The starting design is a 64-residue minibinder with three helices, modelled against an OsmC-like protein. Its second and third helices lie across a mostly helical patch of the target.

Target sequence: MMATQNPETKSKMSFHVETTRLDSHASASVCKSAEIRLDTDMAGNPNAFNPAELLLAALSACIIKGVERVTPILHFQLKGIQVIVDGIRQDVPPKMESIRYQIIVDTEETDDRLRLLHENIKKYGTVFNTIAPGTDLVGEIRRK

Starting binder sequence: SELVEEAIRLVREIPLTGRERREFMEIIEELREHEDEAEPEGEAEFARQMLRNLIKILREKAAQ

Modelled complex:
Amino acid sequence: MMATQNPETKSKMSFHVETTRLDSHASASVCKSAEIRLDTDMAGNPNAFNPAELLLAALSACIIKGVERVTPILHFQLKGIQVIVDGIRQDVPPKMESIRYQIIVDTEETDDRLRLLHENIKKYGTVFNTIAPGTDLVGEIRRK
Amino acid sequence: SELVEEAIRLVREIPLTGRERREFMEIIEELREHEDEAEPEGEAEFARQMLRNLIKILREKAAQ
């Protein structure tokens, strides 16, 4: 039940997440019935995603949701998908200098359909469009 | 819609193989169907955005 407690916002989607520090090594975020652990350790925690890694995961999920939305409309047969995302951080100012993604699809659909799929992912994705102004965001779609 | 008509015009005008032409016409029909059946209006606008992306791709093919 995504943000359905607020009947006054039915025309816009809204989201809510609560994050709590557990100790100097980790924090936890809760959202709906889900929970994730976060690496908020200044020395690093190998057992959780740090903020940059979580950003890349959010972009990956956004891409996959775009695929899930477009493929039924186009009757696009999708046998599998993997998204690989790499980011480079800069110090001044601190931000992601660049993010590069690769969308790898297992499909027999034509290259033109793949290109159409990719263009719709780029234009429609909320997270994609939110991140793009702040970094050098580039990527590709290809066959497995 | 006007987007569907423009896409069809481009498919007819640019040099495509018979197979390519049939495939693009199928995509146009899939998008037309989605636009016609869509509720609420946000879904119809999504179909229109997909048509705009298709038109962009067709125009780029024509510019070669």

Residues numbered up to 64 below are the binder's, and all higher numbers are the target's. Binder I27, L31, F46, M50, L54 and I57 cover a nonpolar surface formed by target V70, I73, L74, L116 and Y124, with salt bridges around its rim. Nothing here is measured in a laboratory: every structure and every effect is a computed prediction. Each mutant is built on the parent sequence, meaning the best design so far, and compared with it.

The first mutant, I57→A, shortens a helix 3 side chain that rests against target R115 and L116. It is predicted to bind far worse, and no reliable complex emerges. Alanine is probably too small to cover L116 and the hydrocarbon stem of R115.

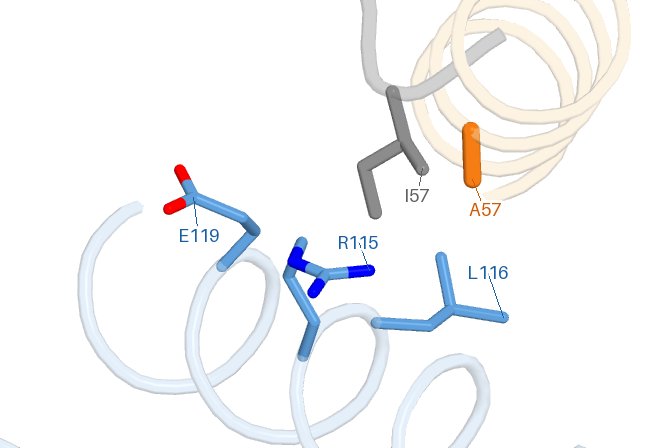
I57→A, with the old side chain in gray, the new one in orange, and target R115, L116 and E119 in blue. Dashes in these pictures mark polar contacts in a single prediction; only those that persist from model to model count as bonds in the text.

E23→D + R32→K alters helix 2, where E23 touches target T110 and R32 has no lasting contact. The pair is expected to help and becomes the parent sequence. D23 only grazes T110 and K32 remains free of the target, so the contacts do not explain the gain.

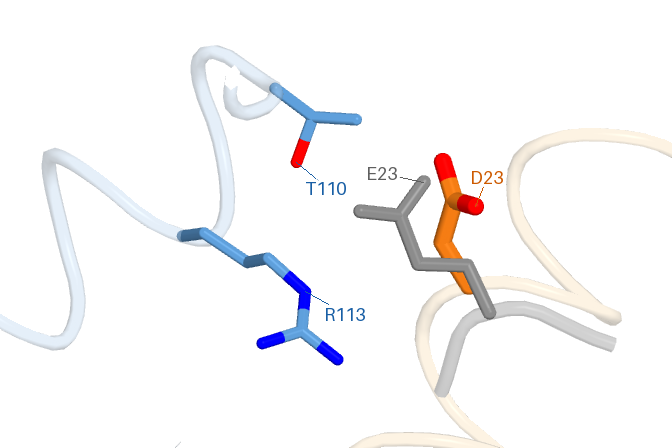
E23→D beside target T110 and R113.

In E30→Q + I57→V, the old glutamate lies against target L74 and pairs with R113, while the isoleucine covers R115 and L116. This mutant is predicted to bind much worse and cannot be placed with confidence. Lost bulk at position 57 would fit the alanine result, although neither swap is tested alone.

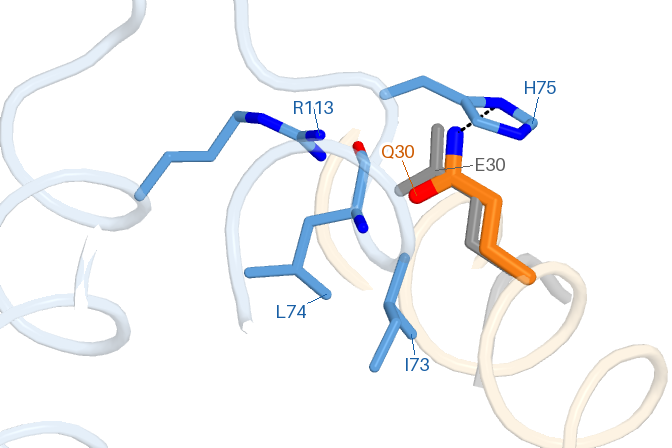
E30→Q among target I73, L74, H75 and R113.

E26→F puts an aromatic ring on helix 2 in place of a glutamate that forms a salt bridge with target R113. The swap is expected to hurt. F26 hardly reaches R113, so a charge pair seems to be given up for very little packing.

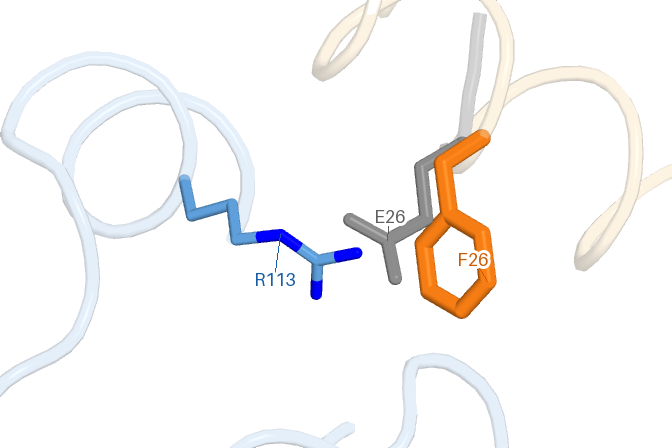
E26→F next to target R113.

On helix 3, N53→L replaces a residue that sits against target E119 and N120 and hydrogen-bonds to the latter. The mutant is predicted to bind better, and L53 is carried forward. Leucine keeps both neighbours without the hydrogen bond. Among the accompanying shifts, binder F46 reaches N120, M50 trades I73 for L116, and K56 loses its salt bridge to E119. Nonpolar coverage here may be worth more than a hydrogen bond that must compete with water.

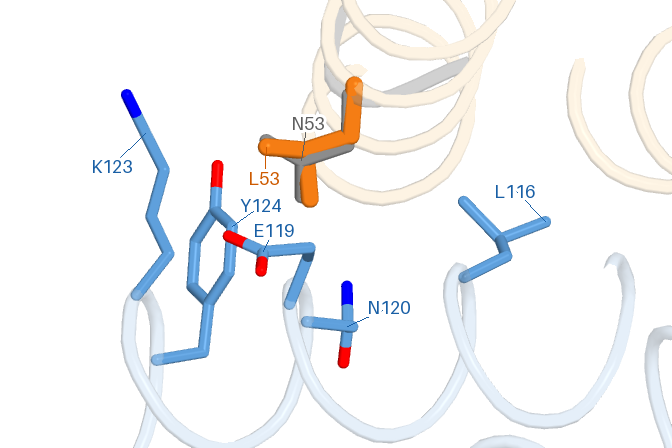
N53→L with target L116, E119, N120, K123 and Y124.

Q49→N trims a helix 3 amide that leans on target Y124. Predicted binding is essentially unchanged, and the parent sequence stays. N49 still touches Y124 and adds a hydrogen bond to it, which apparently brings little net benefit.

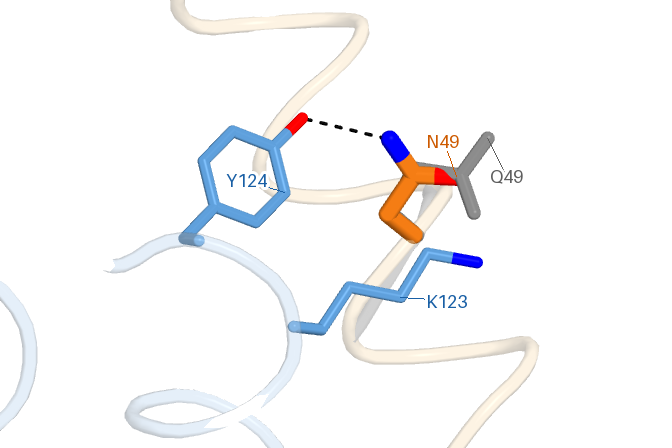
Q49→N near target K123 and Y124.

E43→N + M50→V changes the salt-bridge partner of target R69 and a methionine that spans V70, L74, L116 and N120. Together the swaps are expected to hurt badly. N43 touches I73 instead of R69, and V50 retains only L116. A short, branched side chain probably cannot fill the centre of the interface, though the lost charge pair may also matter.

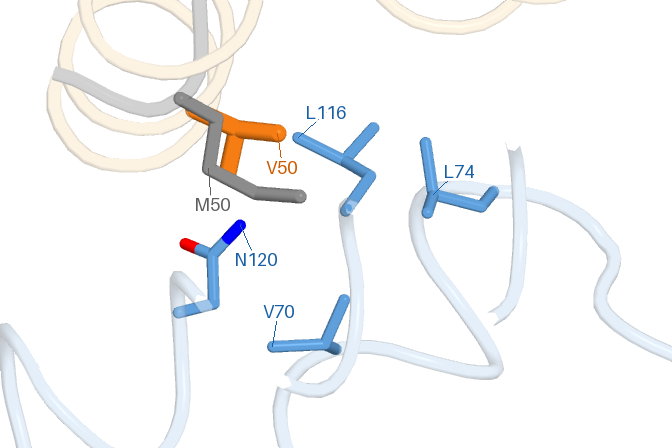
M50→V facing target V70, L74, L116 and N120.

The next mutant is E26→Q + E45→T + F46→L. E26 pairs with target R113, E45 has no regular partner, and F46 spreads over R69, V70, I73, N120 and Y124. The combination is predicted to bind worse. Q26 just brushes R113, L46 falls short of N120 and Y124, and the contacts of binder E43 with R69 and L54 with L116 disappear. Both the missing ring and the missing charge at position 26 are plausible causes.

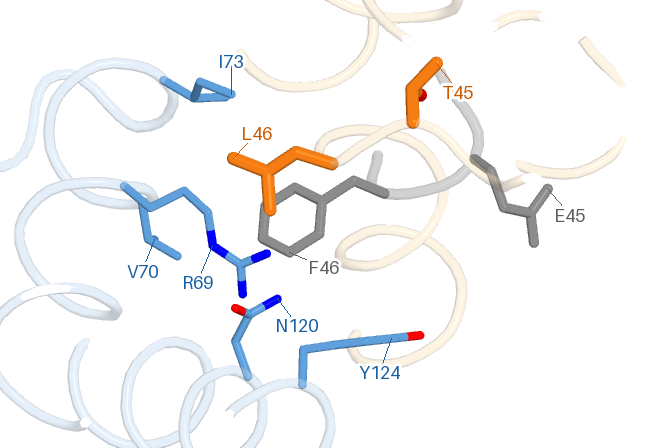
F46→L and E45→T, with target R69, V70, I73, N120 and Y124.

L54→Y enlarges a helix 3 leucine that meets target L116. The result is predicted to bind far worse, with no dependable binding arrangement. The space probably suits a compact aliphatic group and cannot take a ring with a polar tip.

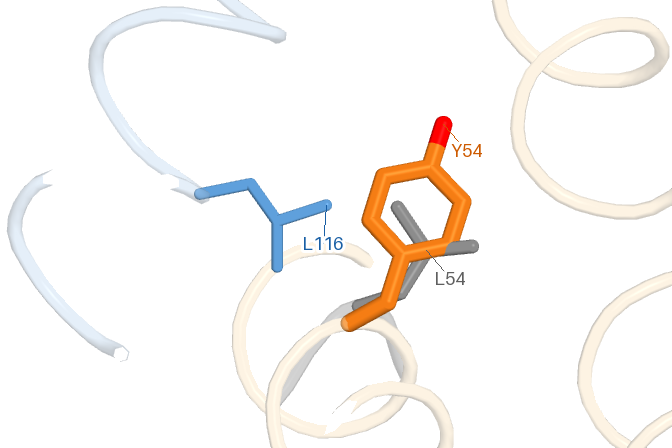
L54→Y opposite target L116.

D23→P + F24→L + E60→N acts on one end of the interface. In the parent sequence, D23 now hydrogen-bonds to target T110 and pairs with R113, F24 rests on D112, and E60 pairs with R115. These swaps are expected to hurt severely, and the binder's position becomes uncertain. Proline may disturb helix 2, but its effect cannot be separated from the loss of the ring and the charges.

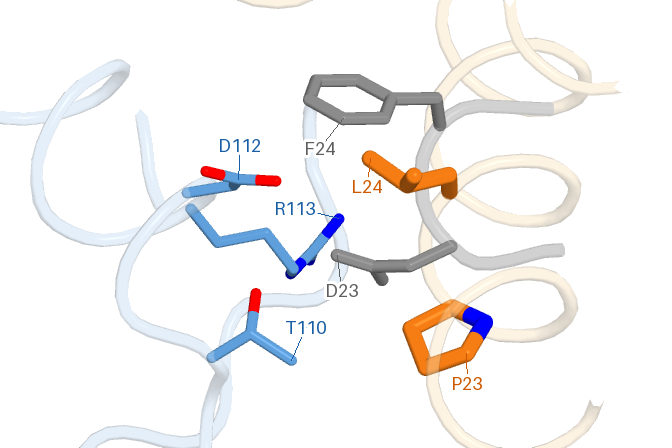
D23→P and F24→L alongside target T110, D112 and R113.

With I27→W + E60→M, the residues replaced are an isoleucine lying against target R113 and the acidic partner of R115. The mutant is predicted to bind much worse and yields no trustworthy complex. Tryptophan may be too bulky for this site, and methionine cannot form a salt bridge.

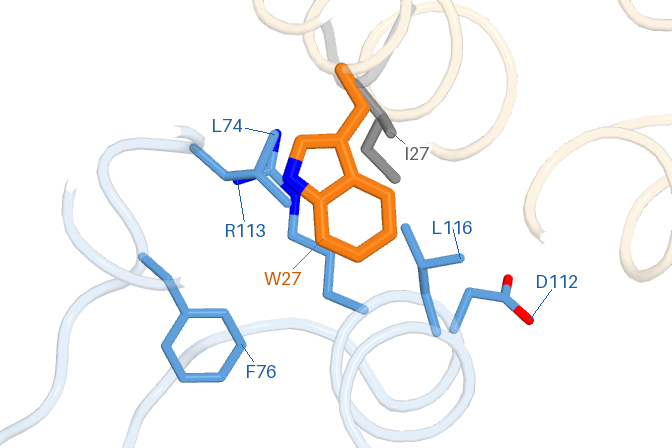
I27→W amid target L74, F76, D112, R113 and L116.

F24→D + E43→H exchanges the ring that touches target D112 and the glutamate that pairs with R69. This is expected to hurt greatly, leaving the docking unresolved. An aspartate at position 24 could repel D112, while histidine, mostly neutral, is a poor substitute for an acid beside arginine.

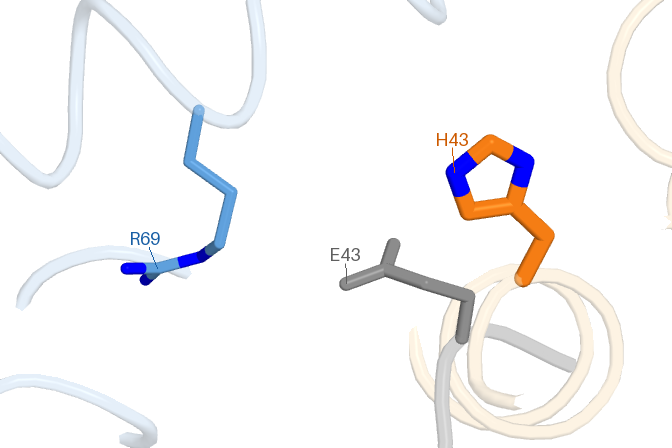
E43→H close to target R69.

E30→Q + L31→I changes adjacent helix 2 residues that both touch target L74, with E30 also hydrogen-bonding to H75 and pairing with R113. The mutant is predicted to bind better and takes over as the parent sequence. Both new residues stay against L74, and Q30 hydrogen-bonds to its backbone and to R113. Unlike glutamate, glutamine can donate as well as accept hydrogen bonds, which may suit this spot, although I31 could contribute. The result also points toward valine as the problem in E30→Q + I57→V.

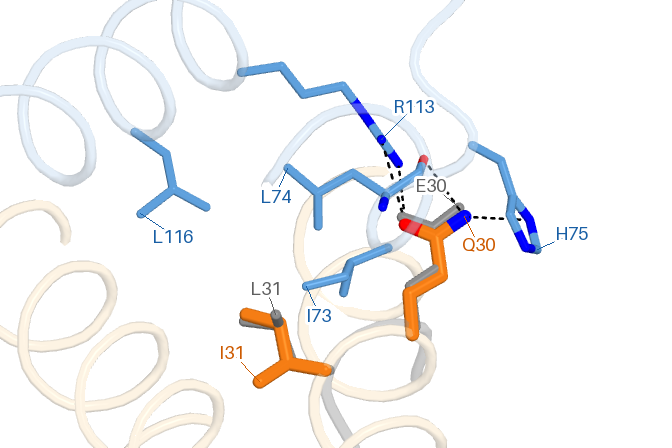
E30→Q and L31→I, with target I73, L74, H75, R113 and L116.

Q30→E + Q49→E + L53→N restores two starting residues and adds an acid at position 49. Beforehand, Q30 bonds to target L74 and R113, Q49 touches Y124, and L53 covers E119, N120 and K123. The set is expected to hurt. E30 and N53 recover their original polar contacts, but the backbone bond to L74 is gone, and E49 leaves Y124 to skim N120 and K123. The recovered contacts apparently do not make up for these losses.

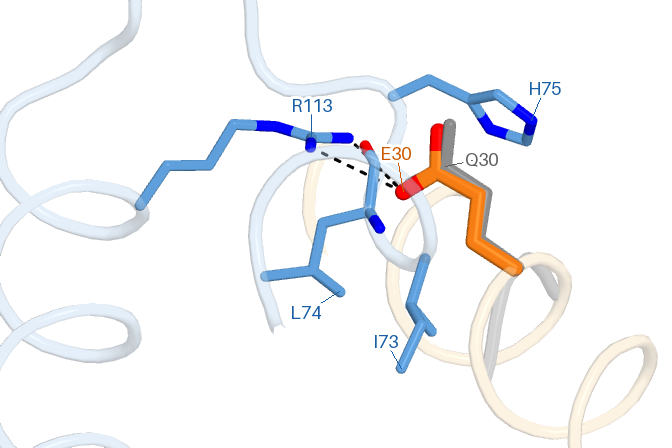
Q30→E near target I73, L74, H75 and R113.

In L3→P + P40→D + Q49→N, only Q49 has a steady target partner, Y124. L3 lies in helix 1 and P40 in a loop. This mutant is predicted to bind better, and all three swaps enter the parent sequence. N49 again hydrogen-bonds to Y124, while P3 and D40 stay off the target. Because Q49→N alone made no difference earlier, the other swaps or the changed background may matter, in a way the contacts do not reveal.

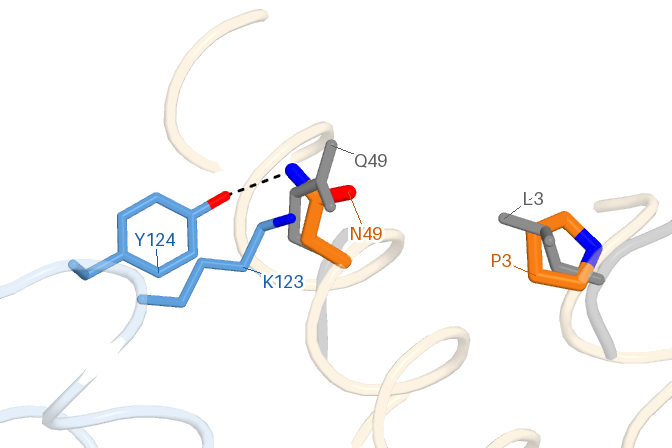
Q49→N and L3→P, shown with target K123 and Y124.

F24→H + M50→F replaces the ring on target D112 and the central methionine, which now touches I73 and L74. The pair is expected to hurt. H24 stays on D112, and F50 reaches V70, L74, L116 and N120, while binder N49 loses its packing against Y124. A rigid ring may fit the centre less comfortably than flexible methionine despite its wider reach, or the more polar histidine may be responsible.

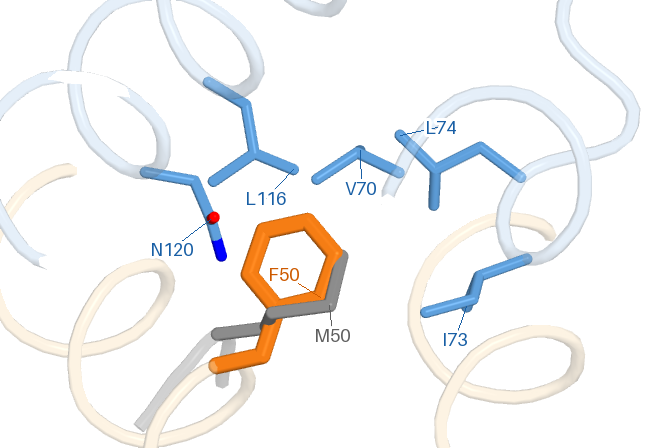
M50→F surrounded by target V70, I73, L74, L116 and N120.

I31→R introduces a long, charged side chain where isoleucine sits against target L74. The mutant is predicted to bind far worse. R31 hydrogen-bonds to the backbone of I73, but both it and Q30 lose hold of L74, and E26 parts from R113. Arginine seems to unsettle this stretch of helix 2 by removing its nonpolar footing.

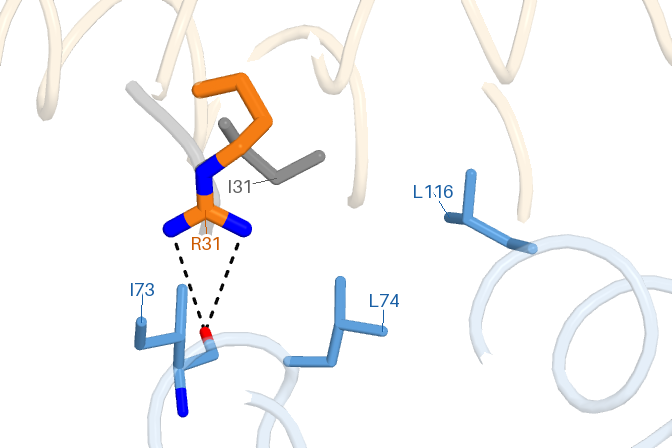
I31→R beside target I73, L74 and L116.

Q30→E + L53→N reverts the glutamine bonded to target L74 and R113 and the leucine covering E119, N120 and K123. The double swap is expected to hurt a great deal. Hydrogen bonds to H75 and N120 return, as do salt bridges from E30 to R113 and K56 to E119, but the L74 backbone bond and the packing of position 53 against K123 are lost. Those lost interactions probably matter more, though the share of each swap is unknown.

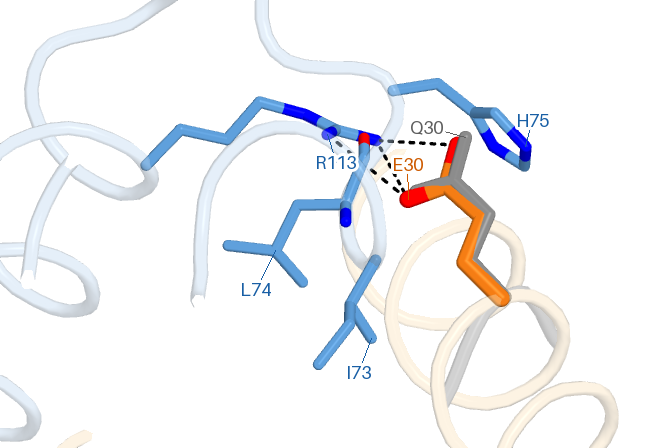
Q30→E against target I73, L74, H75 and R113.

The best design overall carries L3→P + E23→D + E30→Q + L31→I + R32→K + P40→D + Q49→N + N53→L. It is predicted to bind far better than the starting design, and its interface is modelled with confidence.

Final binder sequence: SEPVEEAIRLVREIPLTGRERRDFMEIIEQIKEHEDEAEDEGEAEFARNMLRLLIKILREKAAQ

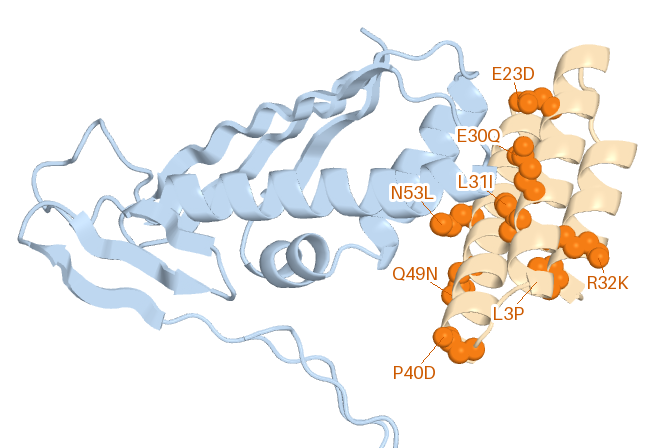
The final complex, with the target in pale blue, the binder in pale orange, and side chains that differ from the start as orange spheres.

For this target, the predictions favor a closely fitted nonpolar centre. Single swaps give the clearest evidence: isoleucine over arginine at binder position 31 against target L74, leucine over asparagine at 53 across E119 and N120, leucine over tyrosine at 54 against L116, and isoleucine over alanine at 57 against R115 and L116. Combined swaps suggest, less firmly, keeping binder F24, I27, F46 and a flexible M50.

Around that centre, they favor a neutral amide at position 30 that can reach the backbone of target L74, and accept either amide at 49 beside Y124. Acids facing the target's arginines appear worth keeping, most clearly E26 at R113, with D23 at R113, E43 at R69 and E60 at R115 supported only by combined swaps. The changes to avoid are shrinking the central side chains, forcing large rings into aliphatic positions, and trading nonpolar packing for an extra hydrogen bond or charge.